# Nanobody swaps against a nucleotidyl transferase domain

This site asks a binder to handle two kinds of chemistry side by side: a helix that exposes greasy and aromatic side chains, and a strand and neighboring loops that offer backbone groups and acidic aspartates. Covering the first is generally favorable, while covering the second strips away water whose hydrogen bonds need replacing. The target is a polymerase nucleotidyl transferase domain-containing protein from the Terrabacteria group. All structures and outcomes here are computed rather than measured, and real binding may differ.

Target: MDPIVGDRLEEVAALCRAANIRRLDLFGSAALGTVDPETSDLDYVVDLGEYEPGVAMRYLRFAEALGTLFGRAVDLGTVPSIKDPTFKAEVDRTSRRIFGEQ

Starting nanobody: QVQLQESGGGLVQAGGSLRLSCAASGNIDGIDAPGWYRQAPGKERELVAGIMGNGLTDYADSVKGRFTISRDNAKNTVYLQMNSLKPEDTAVYYCAVIEVDFPRFSSGNFYWGQGTQVTVSS

Predicted structure:
Amino acid sequence: MDPIVGDRLEEVAALCRAANIRRLDLFGSAALGTVDPETSDLDYVVDLGEYEPGVAMRYLRFAEALGTLFGRAVDLGTVPSIKDPTFKAEVDRTSRRIFGEQ
Amino acid sequence: QVQLQESGGGLVQAGGSLRLSCAASGNIDGIDAPGWYRQAPGKERELVAGIMGNGLTDYADSVKGRFTISRDNAKNTVYLQMNSLKPEDTAVYYCAVIEVDFPRFSSGNFYWGQGTQVTVSS
């Protein structure tokens, strides 16, 4: 796991708790420890739990807070939004759980 | 890169209505979780409405029952219908979107518009 994320895990956990996030995974270059400071985004998949009233507000607020924390471009997808098989294979190959239970 | 263009703001009397639009353009494969934020003078930006990819809509308590968020997926456009406007709704309104289907972008998948002014006179 790249130190850009690894050094801030407690702050990420605080954001996850505030947004009632069930699980958060890091994937891609940040998970592999190969971030290019010039070109790499921080790639996340969030599990928001059951989709109940309030979920859209939770997702949008969490996305905003995460981008603010890192001060750089982040990609934040949800579990249901991963439909492309090639992209899903990349997520499955590289993902690391950074918040929540397995 | 995704660009967002808000329109439909302006001056309206209390009790009136406005409809805001947010058109997305650029390298976008789809919009997920569109939302509207507002920022009044001297206040923090606040999220007032959002819509999930599955169609669930959420509103801040201060606008619930008066504002309606909707989308036209074919046009990559998000709307905010604002009814029964009050002077406290005066703010710059910003749209924000989260893009799904992650082709690699240099700017991430959370995008903001430039804002449109809404002024509600008493």

Residues are numbered sequentially along each chain, not by an antibody scheme. Each step is compared with the template, the best design so far, and its swaps carry forward only if it ranks higher.

## Step 1: D32E

D32E is predicted to improve binding and enters the template. In the binder's CDR1, Asp32 only grazes target Tyr59, Thr78 and Ser81, whereas Glu32 rests against Tyr59. The charge is unchanged, so the gain plausibly comes from the reach of the extra methylene.

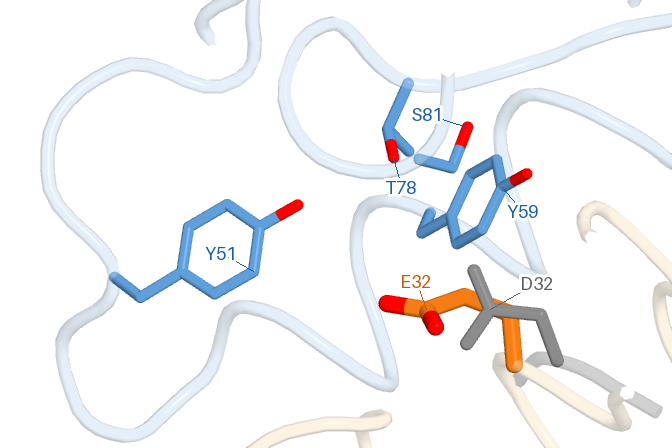
D32E beside target Tyr51, Tyr59, Thr78 and Ser81, with the old side chain gray, the new one orange and target residues blue. Here and below, any dashes link polar atoms that lie close in one sampled model; the text follows the consensus of the predictions, so the two can differ.

## Step 2: N109M

N109M scores far below the template. Asn109, in the binder's CDR3, pairs backbone to backbone with target Val74 and also hydrogen-bonds to Asp75 and the Leu76 backbone. Met109 keeps none of this and merely brushes target Ala73 and Val74. Since even the main-chain bonds vanish, the small polar side chain probably helps seat the loop against the strand.

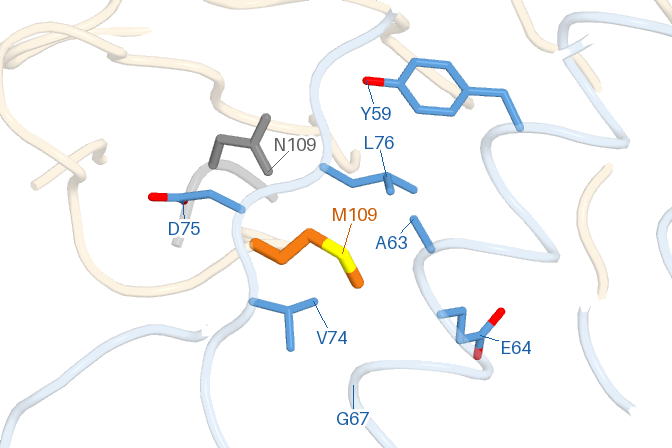
N109M with nearby target residues, including Val74, Asp75 and Leu76.

## Step 3: D29F and G30N

Together, D29F and G30N rank higher, and both are kept. Neither CDR1 position holds a stable contact with the target before or after, so contacts do not explain the gain, and neither swap can be credited alone.

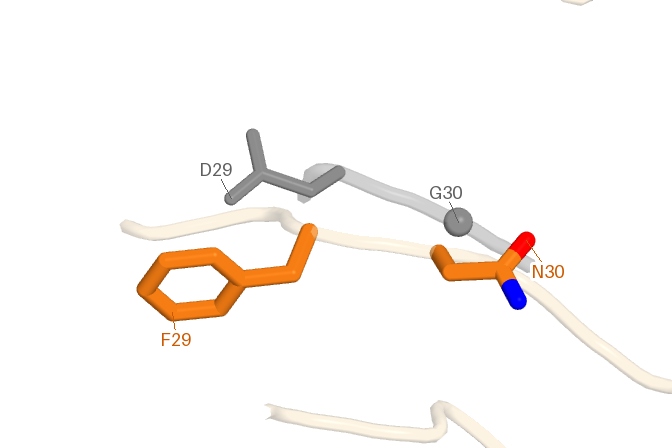
D29F and G30N, with no target residue near enough to draw.

## Step 4: D58Y and F102N

With D58Y and F102N, the design is predicted to bind far worse and cannot be placed reliably on the target. In the template, binder Asp58 hydrogen-bonds to the target backbone from Gly54 through Met57, where a helix begins. A carboxylate suits the free NH groups of a first helical turn, a role tyrosine is unlikely to fill. Binder Phe102 lies against target Ser81, Ile82, Asp84 and Phe87, so losing its ring may also contribute.

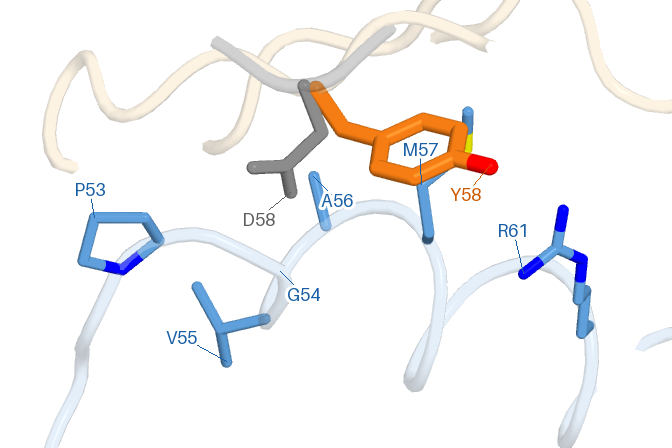
D58Y laid onto the template's pose, near target Pro53 through Met57 and Arg61.

## Step 5: N109S and F110L

The pair N109S and F110L is predicted to impair binding. Binder Ser109 bonds to target Asp75 but lets go of Val74 and Leu76. Binder Leu110 still meets target Ala63 and Glu64 but misses Leu60, which the phenylalanine reaches. Binder Val100 and Gly108 also lose target Ser81 and Asp41, respectively, suggesting a wider loosening of CDR3.

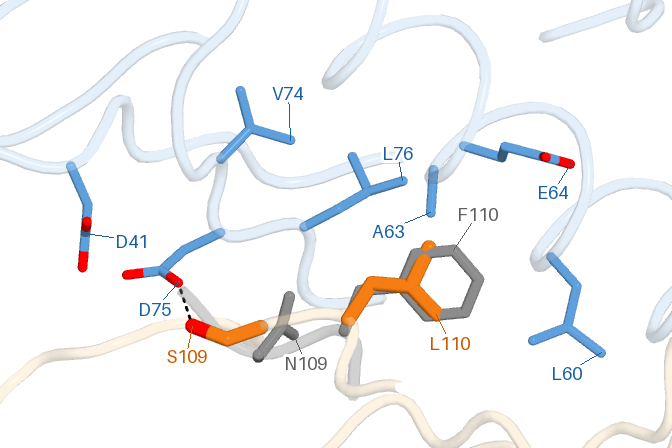
N109S and F110L among target Asp41, Leu60, Ala63, Glu64 and Val74 through Leu76.

## Step 6: G50R and F102W

G50R with F102W ranks far lower, and its binding pose is uncertain. Binder Gly50 sits just within reach of target Ala56 and Leu60, a nonpolar spot where a long, charged arginine may not fit. Tryptophan could equally be too bulky for the place binder Phe102 occupies beside target Phe87.

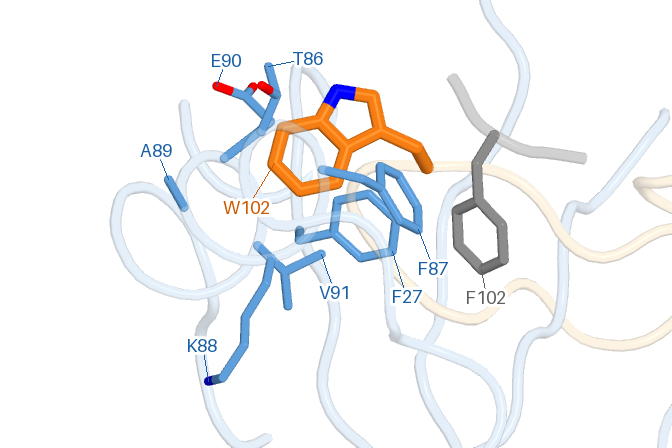
F102W laid onto the template's pose, near target Phe27 and Thr86 through Val91.

## Step 7: D58L and F102Y

D58L and F102Y are predicted to diminish binding sharply, again leaving no dependable pose. Leucine is branched like aspartate, but its side chain cannot accept the hydrogen bonds that binder Asp58 takes from the start of the target helix. Tyrosine preserves the ring at binder position 102, so D58L is the likelier cause, though it is not isolated.

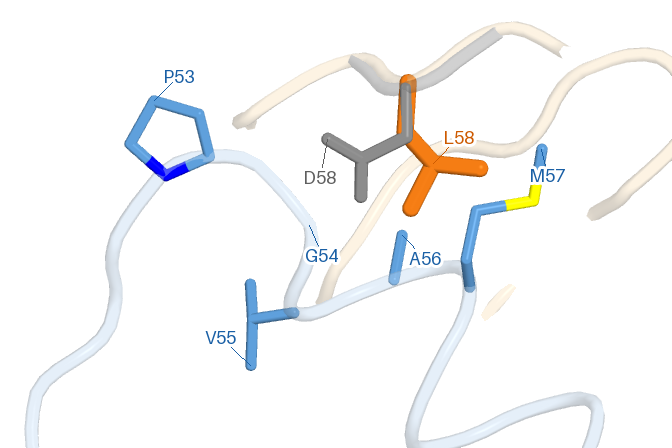
D58L laid onto the template's pose, beside target Pro53 through Met57.

## Step 8: L56F and F102Y

L56F plus F102Y scores below the template. Binder Phe56 keeps leucine's contacts with target Tyr51 and Glu52 and adds Pro53 and Val55, while binder Tyr102 holds target Asp84 and Phe87 but loses Ser81 and Ile82. Either swap could be responsible. The pose survives F102Y here, which adds to the suspicion of D58L in step 7.

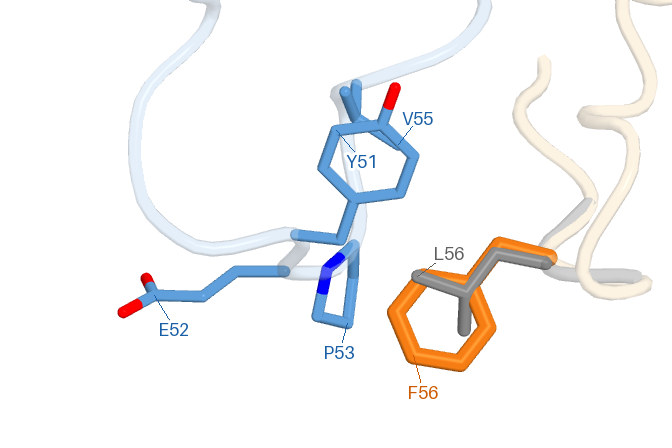
L56F next to target Tyr51, Glu52, Pro53 and Val55.

## Step 9: S106G and N109S

Combining S106G and N109S is predicted to impair binding. Binder residue 106 only skims the target's aspartates in either form. Binder Ser109 keeps the bonds to the backbone of target Val74 and Leu76 but loses Asp75. Elsewhere, binder Val100 slips off target Ser81, and binder Phe110 off target Leu60.

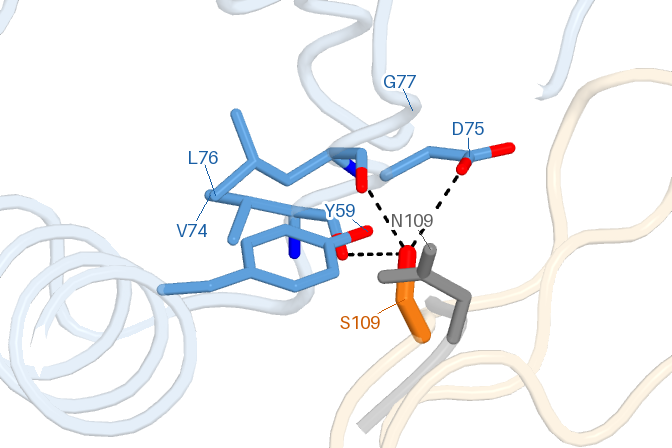
N109S beside target Tyr59 and Val74 through Gly77.

## Step 10: S106G

Alone, S106G ranks about level with the template and is not kept. The binder's Gly106 backbone gains a hydrogen bond to target Asp41, with no clear net benefit. This points to N109S as the costly half of step 9.

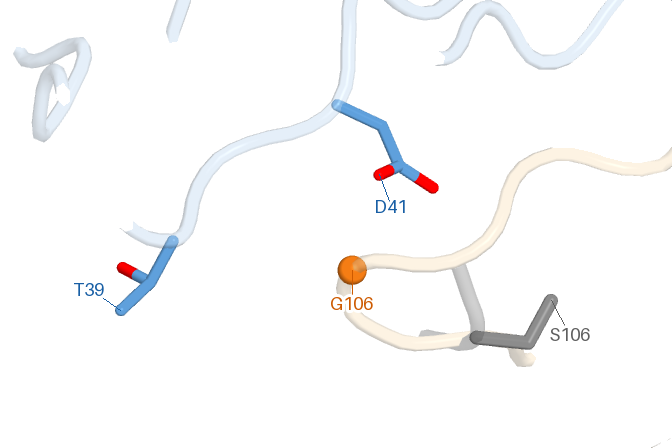
S106G near target Thr39 and Asp41, with the old binder laid onto the new pose.

## Step 11: N109S

N109S by itself is predicted to bind worse. Binder Ser109 still bonds to the backbone of target Val74 and Leu76, but the hydrogen bond to Asp75 and the packing against Leu76 disappear, and binder Val100 leaves target Ser81. Serine costs less than methionine, probably because it stays polar, yet seems too short to replace asparagine in this template.

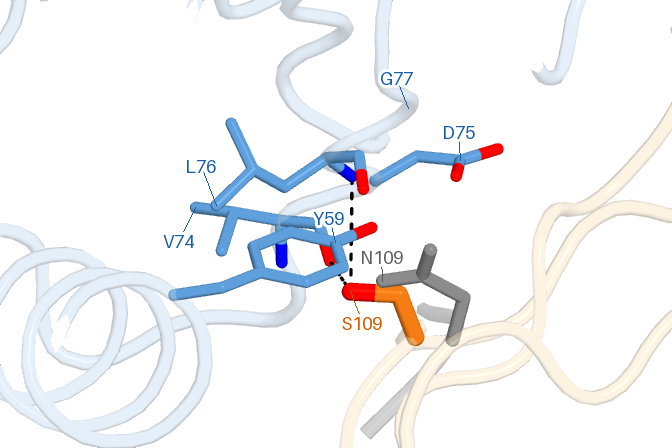
N109S with target Tyr59, Val74, Asp75, Leu76 and Gly77.

## Step 12: M52F and R104Q

M52F and R104Q score far below the template, with no trustworthy placement of the binder. Its Met52 nestles among target Tyr51, Val55, Ala56 and Tyr59, whereas its Arg104 has no lasting target contact. A rigid ring may fail to fit where flexible methionine does, although an effect of R104Q cannot be excluded.

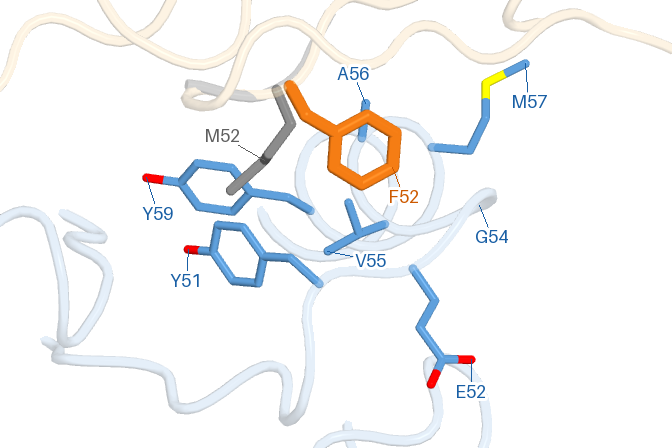
M52F laid onto the template's pose, among target residues including Tyr51, Val55, Ala56 and Tyr59.

## Step 13: G35N and I51V

G35N with I51V is predicted to bind much worse. Binder Asn35 presses on target Leu60, which glycine hardly reaches, while binder residue 51 stays marginal to target Ala56. Binder Glu32 gains a hydrogen bond to target Thr78, but binder Gly108 and Asn109 lose theirs to target Asp41 and Leu76. A polar amide wedged against leucine may be shifting the binder, though the smaller valine could also alter its core.

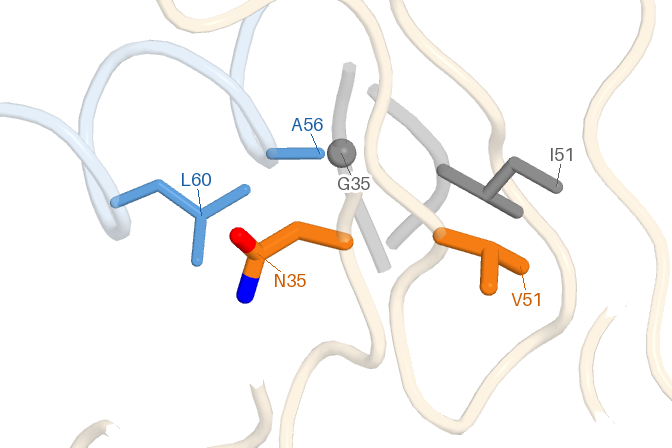
G35N and I51V near target Ala56 and Leu60.

## Step 14: F110L

F110L alone ranks lower. As in step 5, binder Leu110 touches target Ala63 and Glu64 but falls short of Leu60, and here binder Leu56 also loses target Tyr51. In this template, the larger ring appears to cover the helix face better.

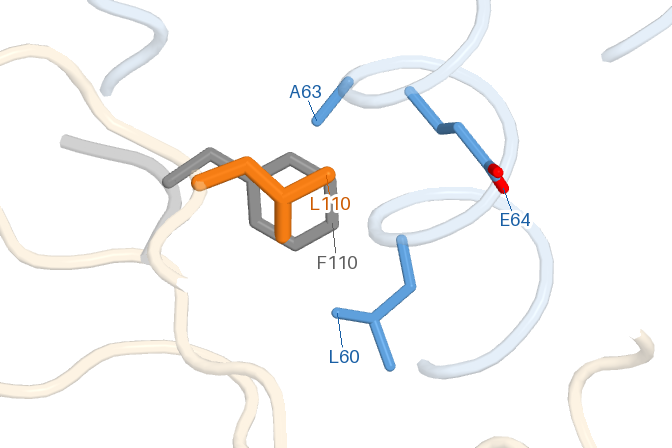
F110L against target Leu60, Ala63 and Glu64.

## Step 15: P103G

P103G is predicted to diminish binding. Binder Pro103 makes no regular target contact, and Gly103 adds a backbone hydrogen bond to target Asp75. However, binder Asp101 now lies near that same negative charge, and binder Phe110 loses target Leu60. Proline may matter by holding the loop in a shape that keeps the acids apart.

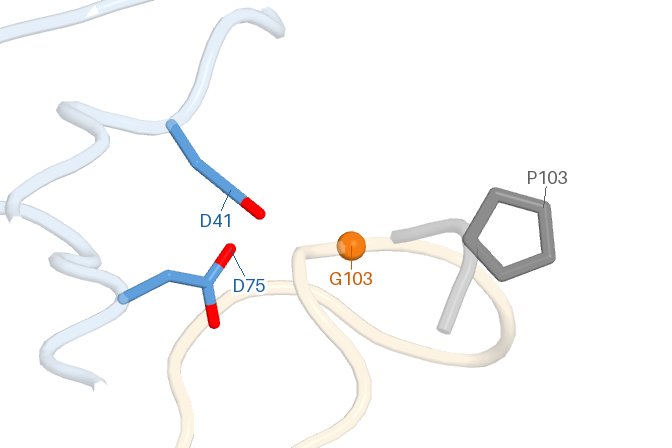
P103G near target Asp41 and Asp75, with the old binder laid onto the new pose.

## Step 16: P34S and S106G

P34S and S106G together are predicted to boost binding, and both join the template. The binder's Gly106 backbone bonds to target Asp41 and Asp75, and binder Phe105 settles against Asp75. Binder Glu32 gains target Ser81, while binder Asn54 loses target Tyr51. Since S106G alone is neutral, P34S appears necessary for the gain, by itself or in combination. Binder residue 34 only grazes target Leu60 either way, so its effect is probably indirect, perhaps through a freer backbone.

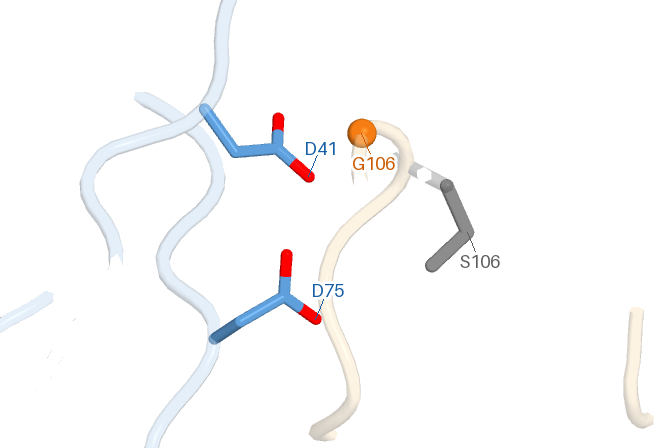
S106G beside target Asp41 and Asp75.

## Step 17: N109S and F110L

On the updated template, N109S and F110L score about the same and are not adopted. Unlike in step 5, binder Ser109 retains hydrogen bonds to target Val74, Asp75 and Leu76. Binder Phe110 already lacks the contact with target Leu60, so leucine seems to have less to lose. Nearby, binder Val100 trades target Ser81 for Gly77, binder Phe102 loses target Ile82, and binder Glu32 gains packing with target Tyr59 and a bond to Ser81. The cost of these swaps evidently depends on their background.

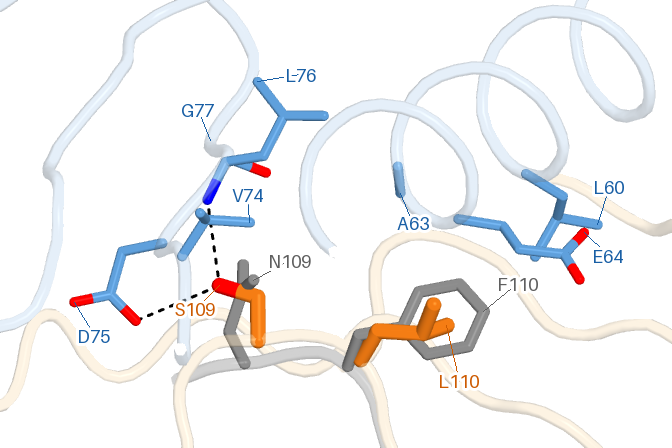
N109S and F110L with target Leu60, Ala63, Glu64 and Val74 through Gly77.

## Step 18: I28T

I28T leaves predicted binding essentially unchanged, so the template stands. Neither isoleucine nor threonine at binder position 28 engages the target consistently, and a new contact between binder Val100 and target Gly77 brings no evident advantage.

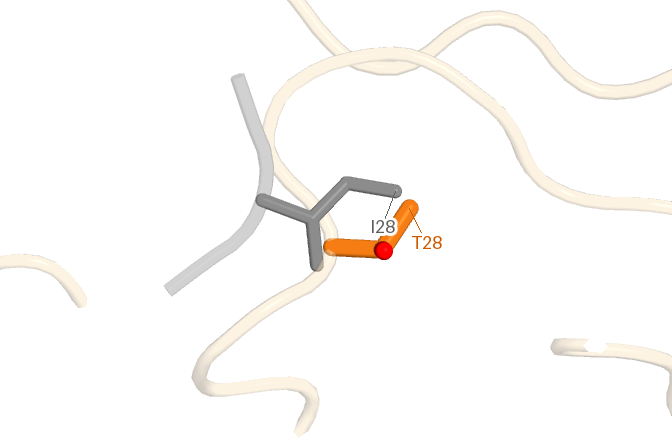
I28T, with no target residue close enough to show.

## The resulting design

The best design comes from step 16 and carries D29F, G30N, D32E, P34S and S106G. It ranks far higher than the start, and its interface is predicted with confidence.

Final nanobody: QVQLQESGGGLVQAGGSLRLSCAASGNIFNIEASGWYRQAPGKERELVAGIMGNGLTDYADSVKGRFTISRDNAKNTVYLQMNSLKPEDTAVYYCAVIEVDFPRFGSGNFYWGQGTQVTVSS

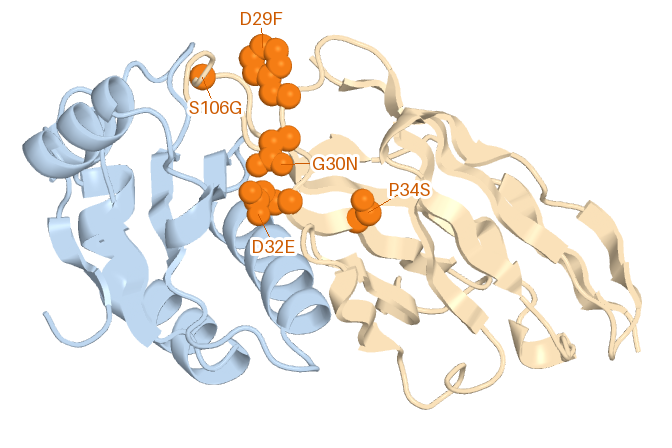
The whole final complex, with the target pale blue, the binder pale orange and side chains that differ from the start as orange spheres.

## What this target wants from a binder

Along the target helix, the predictions favor a short carboxylate at binder position 58 to meet the backbone of target Gly54 through Met57. Nonpolar side chains cover the adjoining surface: binder Met52 and Leu56 around target Tyr51 and Val55, and binder Ala33, Leu47 and Ile98 around target Leu60. Binder Phe110 lies on target Ala63 and Glu64.

Along the strand, they favor hydrogen bonding. Binder position 109 suits a small polar side chain, most dependably asparagine, facing target Val74 through Leu76. Serine there, with leucine at 110, is tolerated only once P34S and S106G are present. The binder backbone from Gly106 through Gly108 meets target Asp41, while binder Phe102 and Phe105 cover target Phe87. In CDR1, glutamate is preferred to aspartate at 32, and the other gains come with little or no direct contact.

The predictions argue against hydrophobic replacements at binder positions 58 and 109, and against removing binder Pro103. They also suggest keeping binder positions 35 and 50 small, 52 flexible and 102 phenylalanine, although these conclusions, like that for 58, rest on paired swaps.